Researcher: The target is 5-carboxymethyl-2-hydroxymuconate isomerase from Psychrosphaera: MPHCIIEHSENFNKNIDELISSVFTGAAASELFNENDIKTRTLSYANYQVGKTKSPFIHIAAKILSGRTDEQKAKLSGSILLQMKKLDLGDYILTIEVIDIHRESHAGN

The starting nanobody, numbered sequentially along its chain, is: EVQLVESGGGLVQAGGSLRLSCVASGIAISKMFLAWYRQPPGNERDWVATIIYSWTMYADSVKGRFTVSRDNAKNTLYLQMNSLEPEDTATYYCWDLRRDIWGQGTLVTVSS

Modeller: All structures and effects on binding here are computed predictions, not measurements.

Researcher: The first round pairs Trp55Leu in the binder's CDR2 with Arg98Lys in CDR3. Do they tighten or loosen the modelled complex?

Modeller: They tighten it, and both carry forward. Trp55 lies against target Lys75 and makes a backbone hydrogen bond to target Glu71. Leu55 gives up that bond but keeps Lys75 and reaches Glu31 in a target loop. Lys98 grazes target Leu81, whereas Arg98 has no stable partner. Neither swap can take the credit alone.

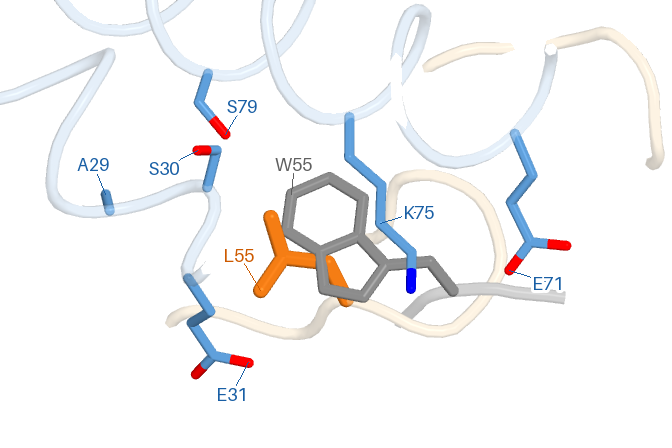
Trp55Leu near target Glu31, Glu71 and Lys75, with the old side chain gray, the new one orange and target residues blue. The close-ups each come from a single predicted structure, whose polar contacts are dashed; a bond that most other predictions lack is treated as absent in the text.

Researcher: Does Ser54Arg with Leu55Trp, both in CDR2, improve on the running best?

Modeller: No, predicted binding declines, so both are dropped. Ser54 hydrogen-bonds to target Glu71 and Lys75, while Arg54 forms a salt bridge with Glu71 only. Trp55 loses target Glu31. Either the positive charge near Lys75 or the bulky ring could be responsible.

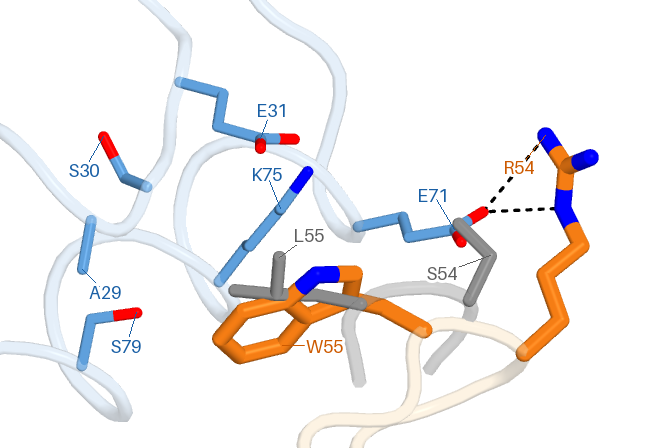
Ser54Arg and Leu55Trp near target Glu31, Glu71 and Lys75.

Researcher: Rank Ser54Asp against the running best: which binds more strongly?

Modeller: The variant is predicted to be stronger, and it carries forward. Asp54 trades serine's hydrogen bonds for a salt bridge with target Lys75. That attraction seems to outweigh sitting near the target's negative Glu71.

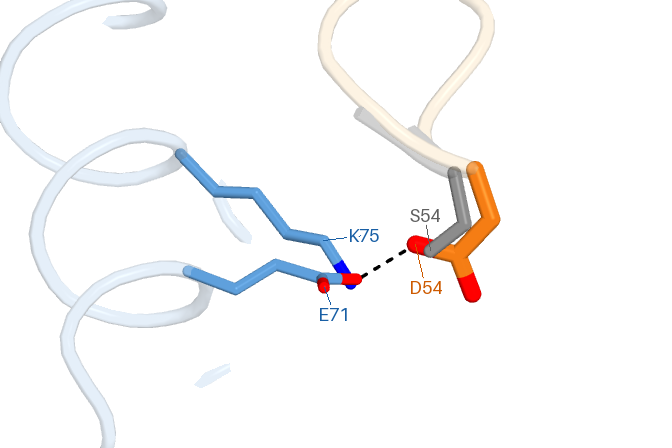
Ser54Asp beside target Glu71 and Lys75.

Researcher: Does Phe33Leu, in CDR1, tighten or loosen the complex?

Modeller: Neither; modelled binding is about the same, so Phe33 stays. The ring covers target Ala74 and Gly78, while leucine covers Gly78 and Leu81, apparently an even exchange of nonpolar contacts.

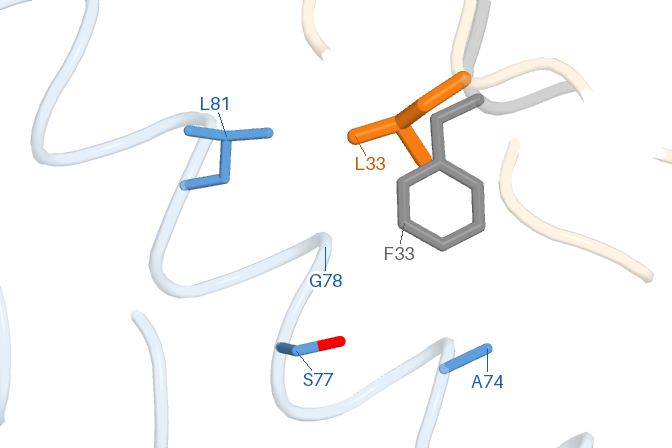
Phe33Leu facing target Ala74, Gly78 and Leu81.

Researcher: Is binding improved by Thr50Tyr in CDR2 with Asp100Gln in CDR3?

Modeller: No, it is predicted to fall sharply, and neither is kept. In the running best, Thr50 rests on target Leu82 and Asp100 brushes target Lys85. The variant cannot be placed reliably, so crowding by tyrosine and the lost negative charge are only possible explanations.

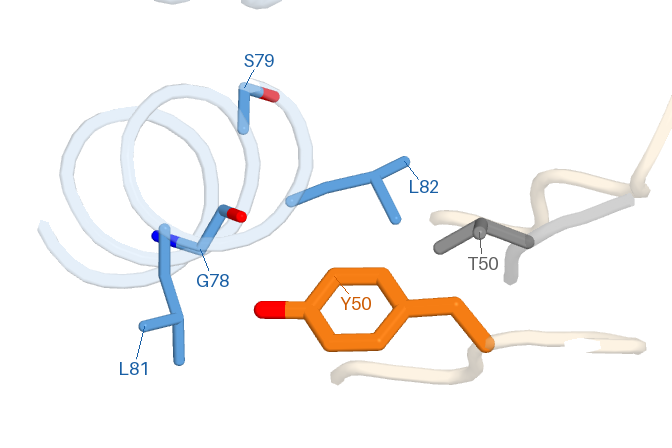
Thr50Tyr near target Gly78, Ser79, Leu81 and Leu82.

Researcher: Which binds more strongly, Phe33Trp or the running best?

Modeller: The variant appears stronger in the model and becomes the running best. Trp33 keeps target Ala74 and Gly78 and adds Ser77 and Leu81. Glycine leaves the helix surface open, which probably suits a broad ring spanning what phenylalanine and leucine each cover in part.

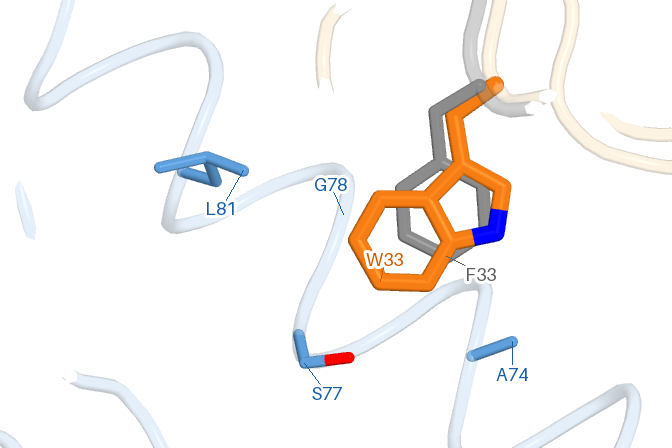
Phe33Trp facing target Ala74, Ser77, Gly78 and Leu81.

Researcher: Does Ile29Val, in CDR1, make the modelled complex tighter or looser?

Modeller: Neither, so Ile29 remains. Both side chains lack a lasting target contact, so removing a methyl group presumably matters little.

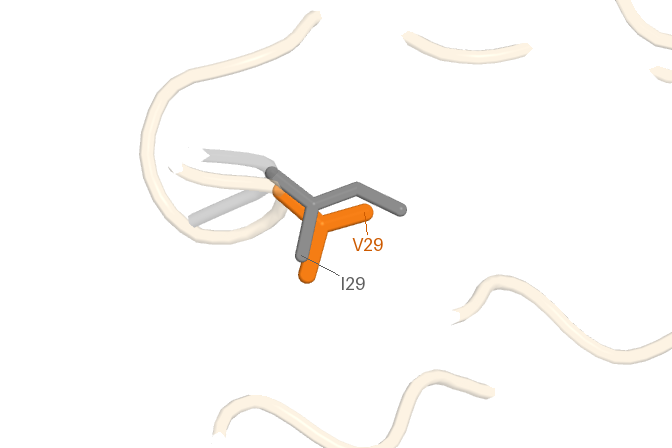
Ile29Val, with no target residue close enough to draw.

Researcher: Do Ile52Pro and Leu55Val, together in CDR2, improve binding?

Modeller: No, predicted binding is far weaker, and both are discarded. Ile52 normally sits against target Lys75 and Gly78, and Leu55 against target Ser30, Glu31 and Lys75. The variant has no dependable placement. Proline may distort the loop and valine may be too short, but their effects cannot be separated.

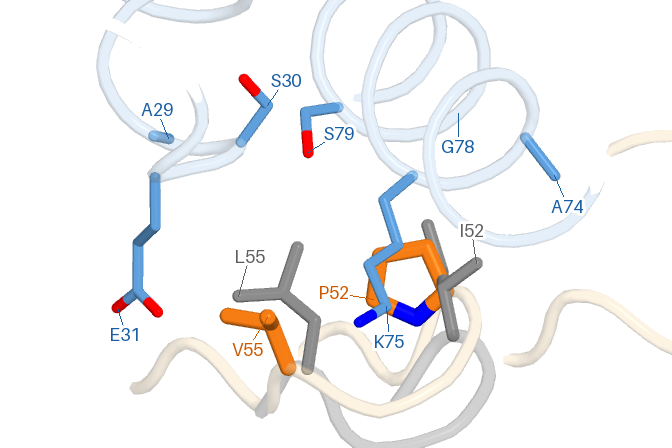
Ile52Pro and Leu55Val laid onto the earlier design's pose, near target Ser30, Glu31, Lys75 and Gly78.

Researcher: How does Asp54Lys rank against the running best?

Modeller: The running best is predicted to bind far more strongly, so Asp54 stays. Lys54 loses the salt bridge to target Lys75 and only skims target Glu71. Contacts rearrange elsewhere too, with binder Trp33 leaving target Leu81. This suggests that position 54 does better complementing Lys75 than Glu71.

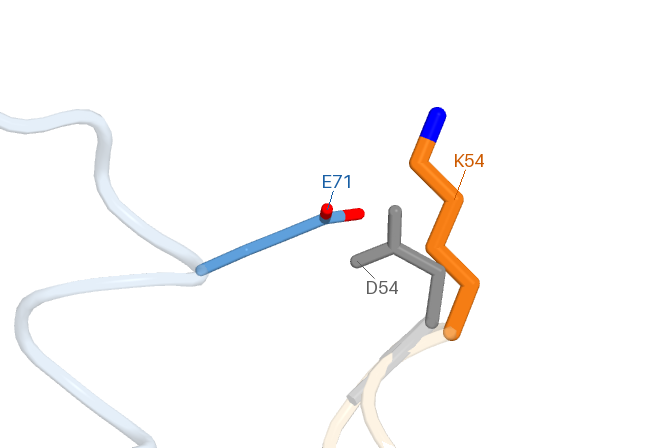
Asp54Lys near target Glu71, with the old binder laid onto the new pose.

Researcher: Does Ala28Pro with Ile29Val, in CDR1, tighten or loosen the complex?

Modeller: Neither; computed binding is essentially unchanged, and the pair is not adopted. These positions make no consistent contact with the target before or after.

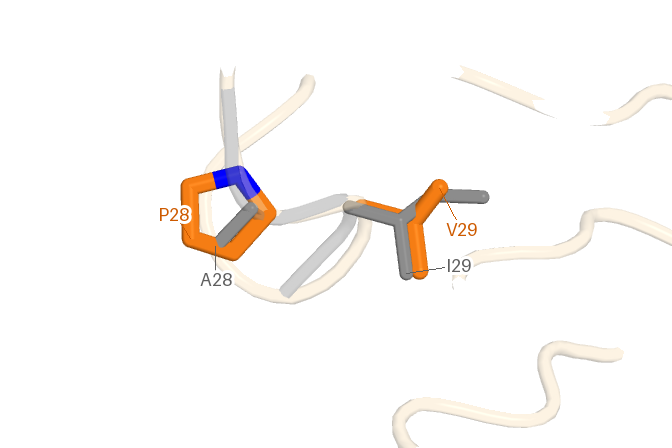
Ala28Pro and Ile29Val, with no target residue near enough to show.

Researcher: Does the version with Tyr53His and Leu55Asp in CDR2 bind better?

Modeller: No, it is predicted to bind much worse, and the running best stands. Tyr53 lies against target Glu71 and Ala74. Histidine offers a smaller ring there, while aspartate puts a charge in place of leucine's nonpolar surface. The variant's position is too uncertain to show which contacts suffer.

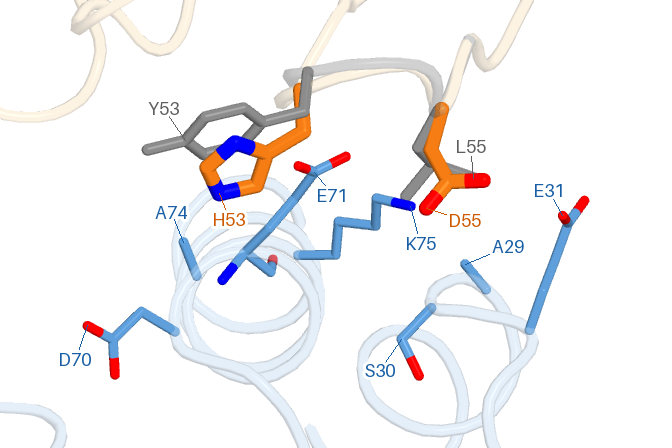
Tyr53His and Leu55Asp laid onto the earlier design's pose, near target Glu31, Glu71, Ala74 and Lys75.

Researcher: Rank Leu55Asp alone against the running best.

Modeller: The running best is far stronger in the prediction and is retained. Asp55 loses target Ser30 and Glu31 and sits near the like-charged Glu71. It gains a salt bridge to target Lys75, but binder Asp54 loses its own, so the neighbouring aspartates seem to compete. This swap could explain the previous round's drop, leaving the effect of Tyr53His unknown.

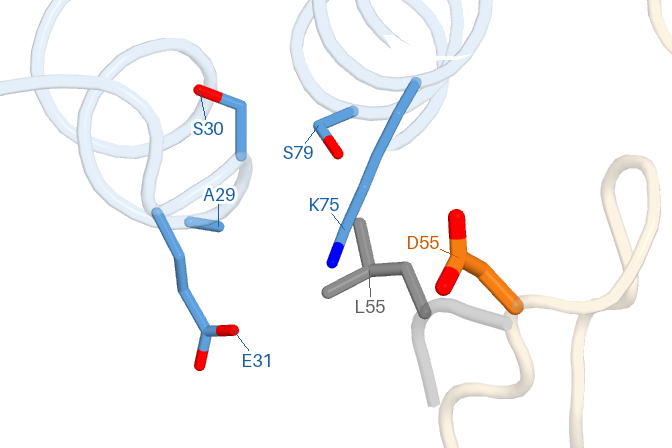
Leu55Asp near target Ser30, Glu31 and Lys75.

Researcher: In the model, does Leu55Phe tighten or loosen the complex?

Modeller: It loosens it, so Leu55 stays. Phe55 keeps target Lys75 but loses Ser30 and Glu31, and binder Trp33 and Thr50 part from target Leu81 and Leu82, respectively. Like tryptophan, it misses Glu31, so shape appears to matter here as well as hydrophobicity.

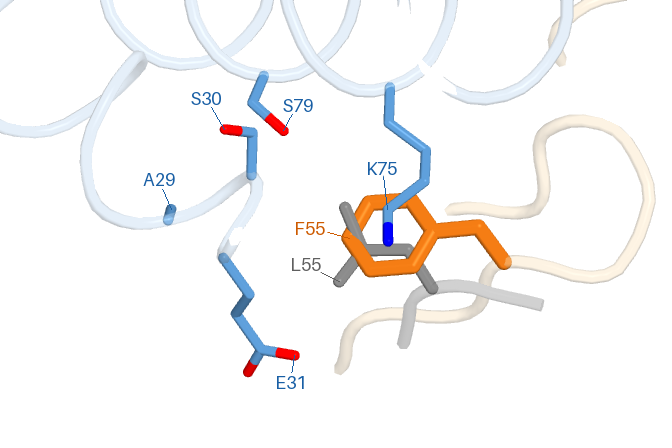
Leu55Phe near target Ser30, Glu31 and Lys75.

Researcher: Does Met57Trp, in CDR2, improve binding?

Modeller: No, predicted binding declines steeply, and Met57 remains. Methionine rests on target Leu82. Tryptophan keeps that and adds target Lys75, but the binder shifts: its Trp33 loses target Ser77 and Leu81, and its framework Trp47 loses target Lys86. The rigid ring probably needs more room than the site allows.

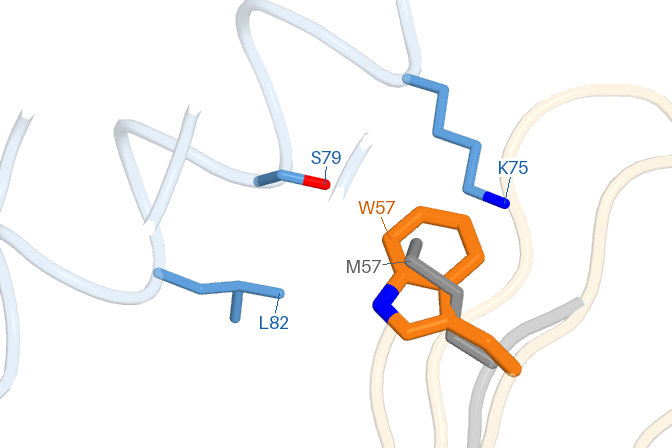
Met57Trp near target Lys75, Ser79 and Leu82, with the old binder laid onto the new pose.

Researcher: Which is stronger, Trp33Glu or the running best?

Modeller: The running best is expected to bind more strongly, so Trp33 is kept. Glu33 only grazes target Ala74 and Gly78 and no longer reaches Ser77 or Leu81. A narrow, charged side chain seems a poor cover for this largely nonpolar patch.

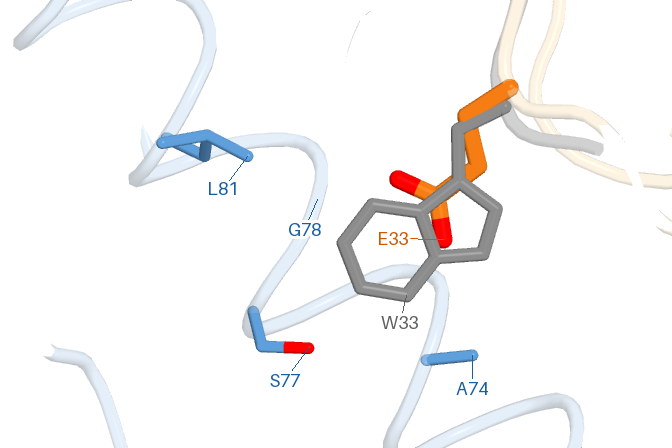
Trp33Glu facing target Ala74, Ser77, Gly78 and Leu81.

Researcher: Does Ile52Met tighten or loosen the complex?

Modeller: It loosens the modelled complex and is dropped. Met52 keeps target Gly78 but exchanges Lys75 for Ser79. Branched isoleucine may fit the lysine's hydrocarbon stem better than flexible methionine does.

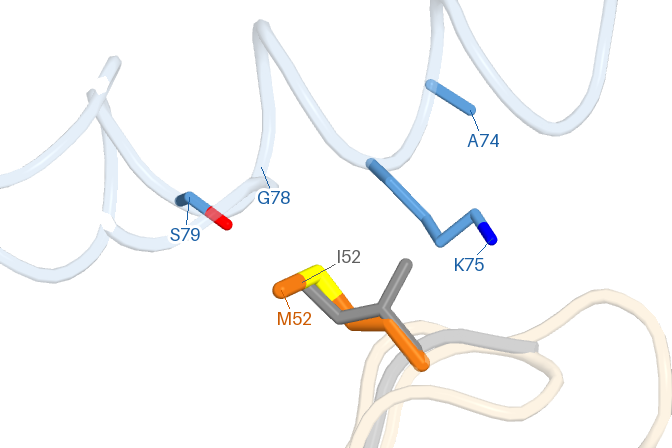
Ile52Met near target Lys75, Gly78 and Ser79.

Researcher: Which design is best overall?

Modeller: The one carrying Phe33Trp, Ser54Asp, Trp55Leu and Arg98Lys, which is predicted to bind far better than the start, with a confidently modelled interface: EVQLVESGGGLVQAGGSLRLSCVASGIAISKMWLAWYRQPPGNERDWVATIIYDLTMYADSVKGRFTVSRDNAKNTLYLQMNSLEPEDTATYYCWDLKRDIWGQGTLVTVSS

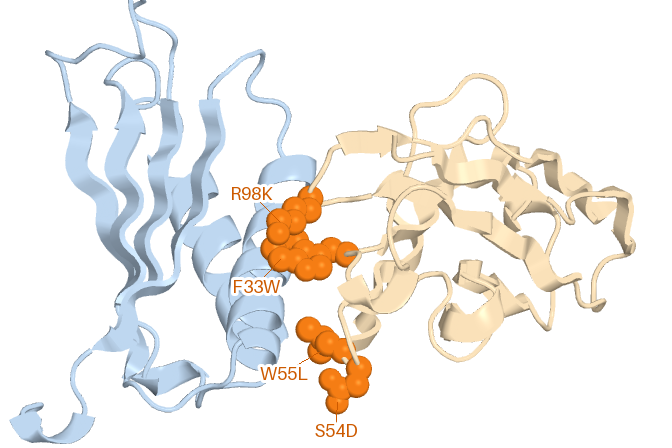
The final complex, with the target pale blue, the binder pale orange and side chains that differ from the start as orange spheres.

Researcher: What does this target want from a binder?

Modeller: The predictions favor a broad aromatic ring at binder position 33, covering the target helix from Ala74 to Leu81. Around target Lys75, they favor branched isoleucine at 52, a negative charge at 54, and leucine at 55, which also reaches target Ser30 and Glu31.

The rest of the modelled interface keeps its starting residues. Binder Trp47, Thr50, Met57 and Leu97 gather around target Leu82, binder Tyr53 covers target Glu71 and Ala74, and binder Trp95 and Asp100 meet target Lys85 through packing and a salt bridge.

The predictions argue against glutamate at 33, methionine at 52, a positive charge at 54, aspartate or an aromatic ring at 55, and tryptophan at 57. Thr50Tyr with Asp100Gln, and Ile52Pro with Leu55Val, are disfavored as pairs, while the swaps at 28 and 29 make little difference.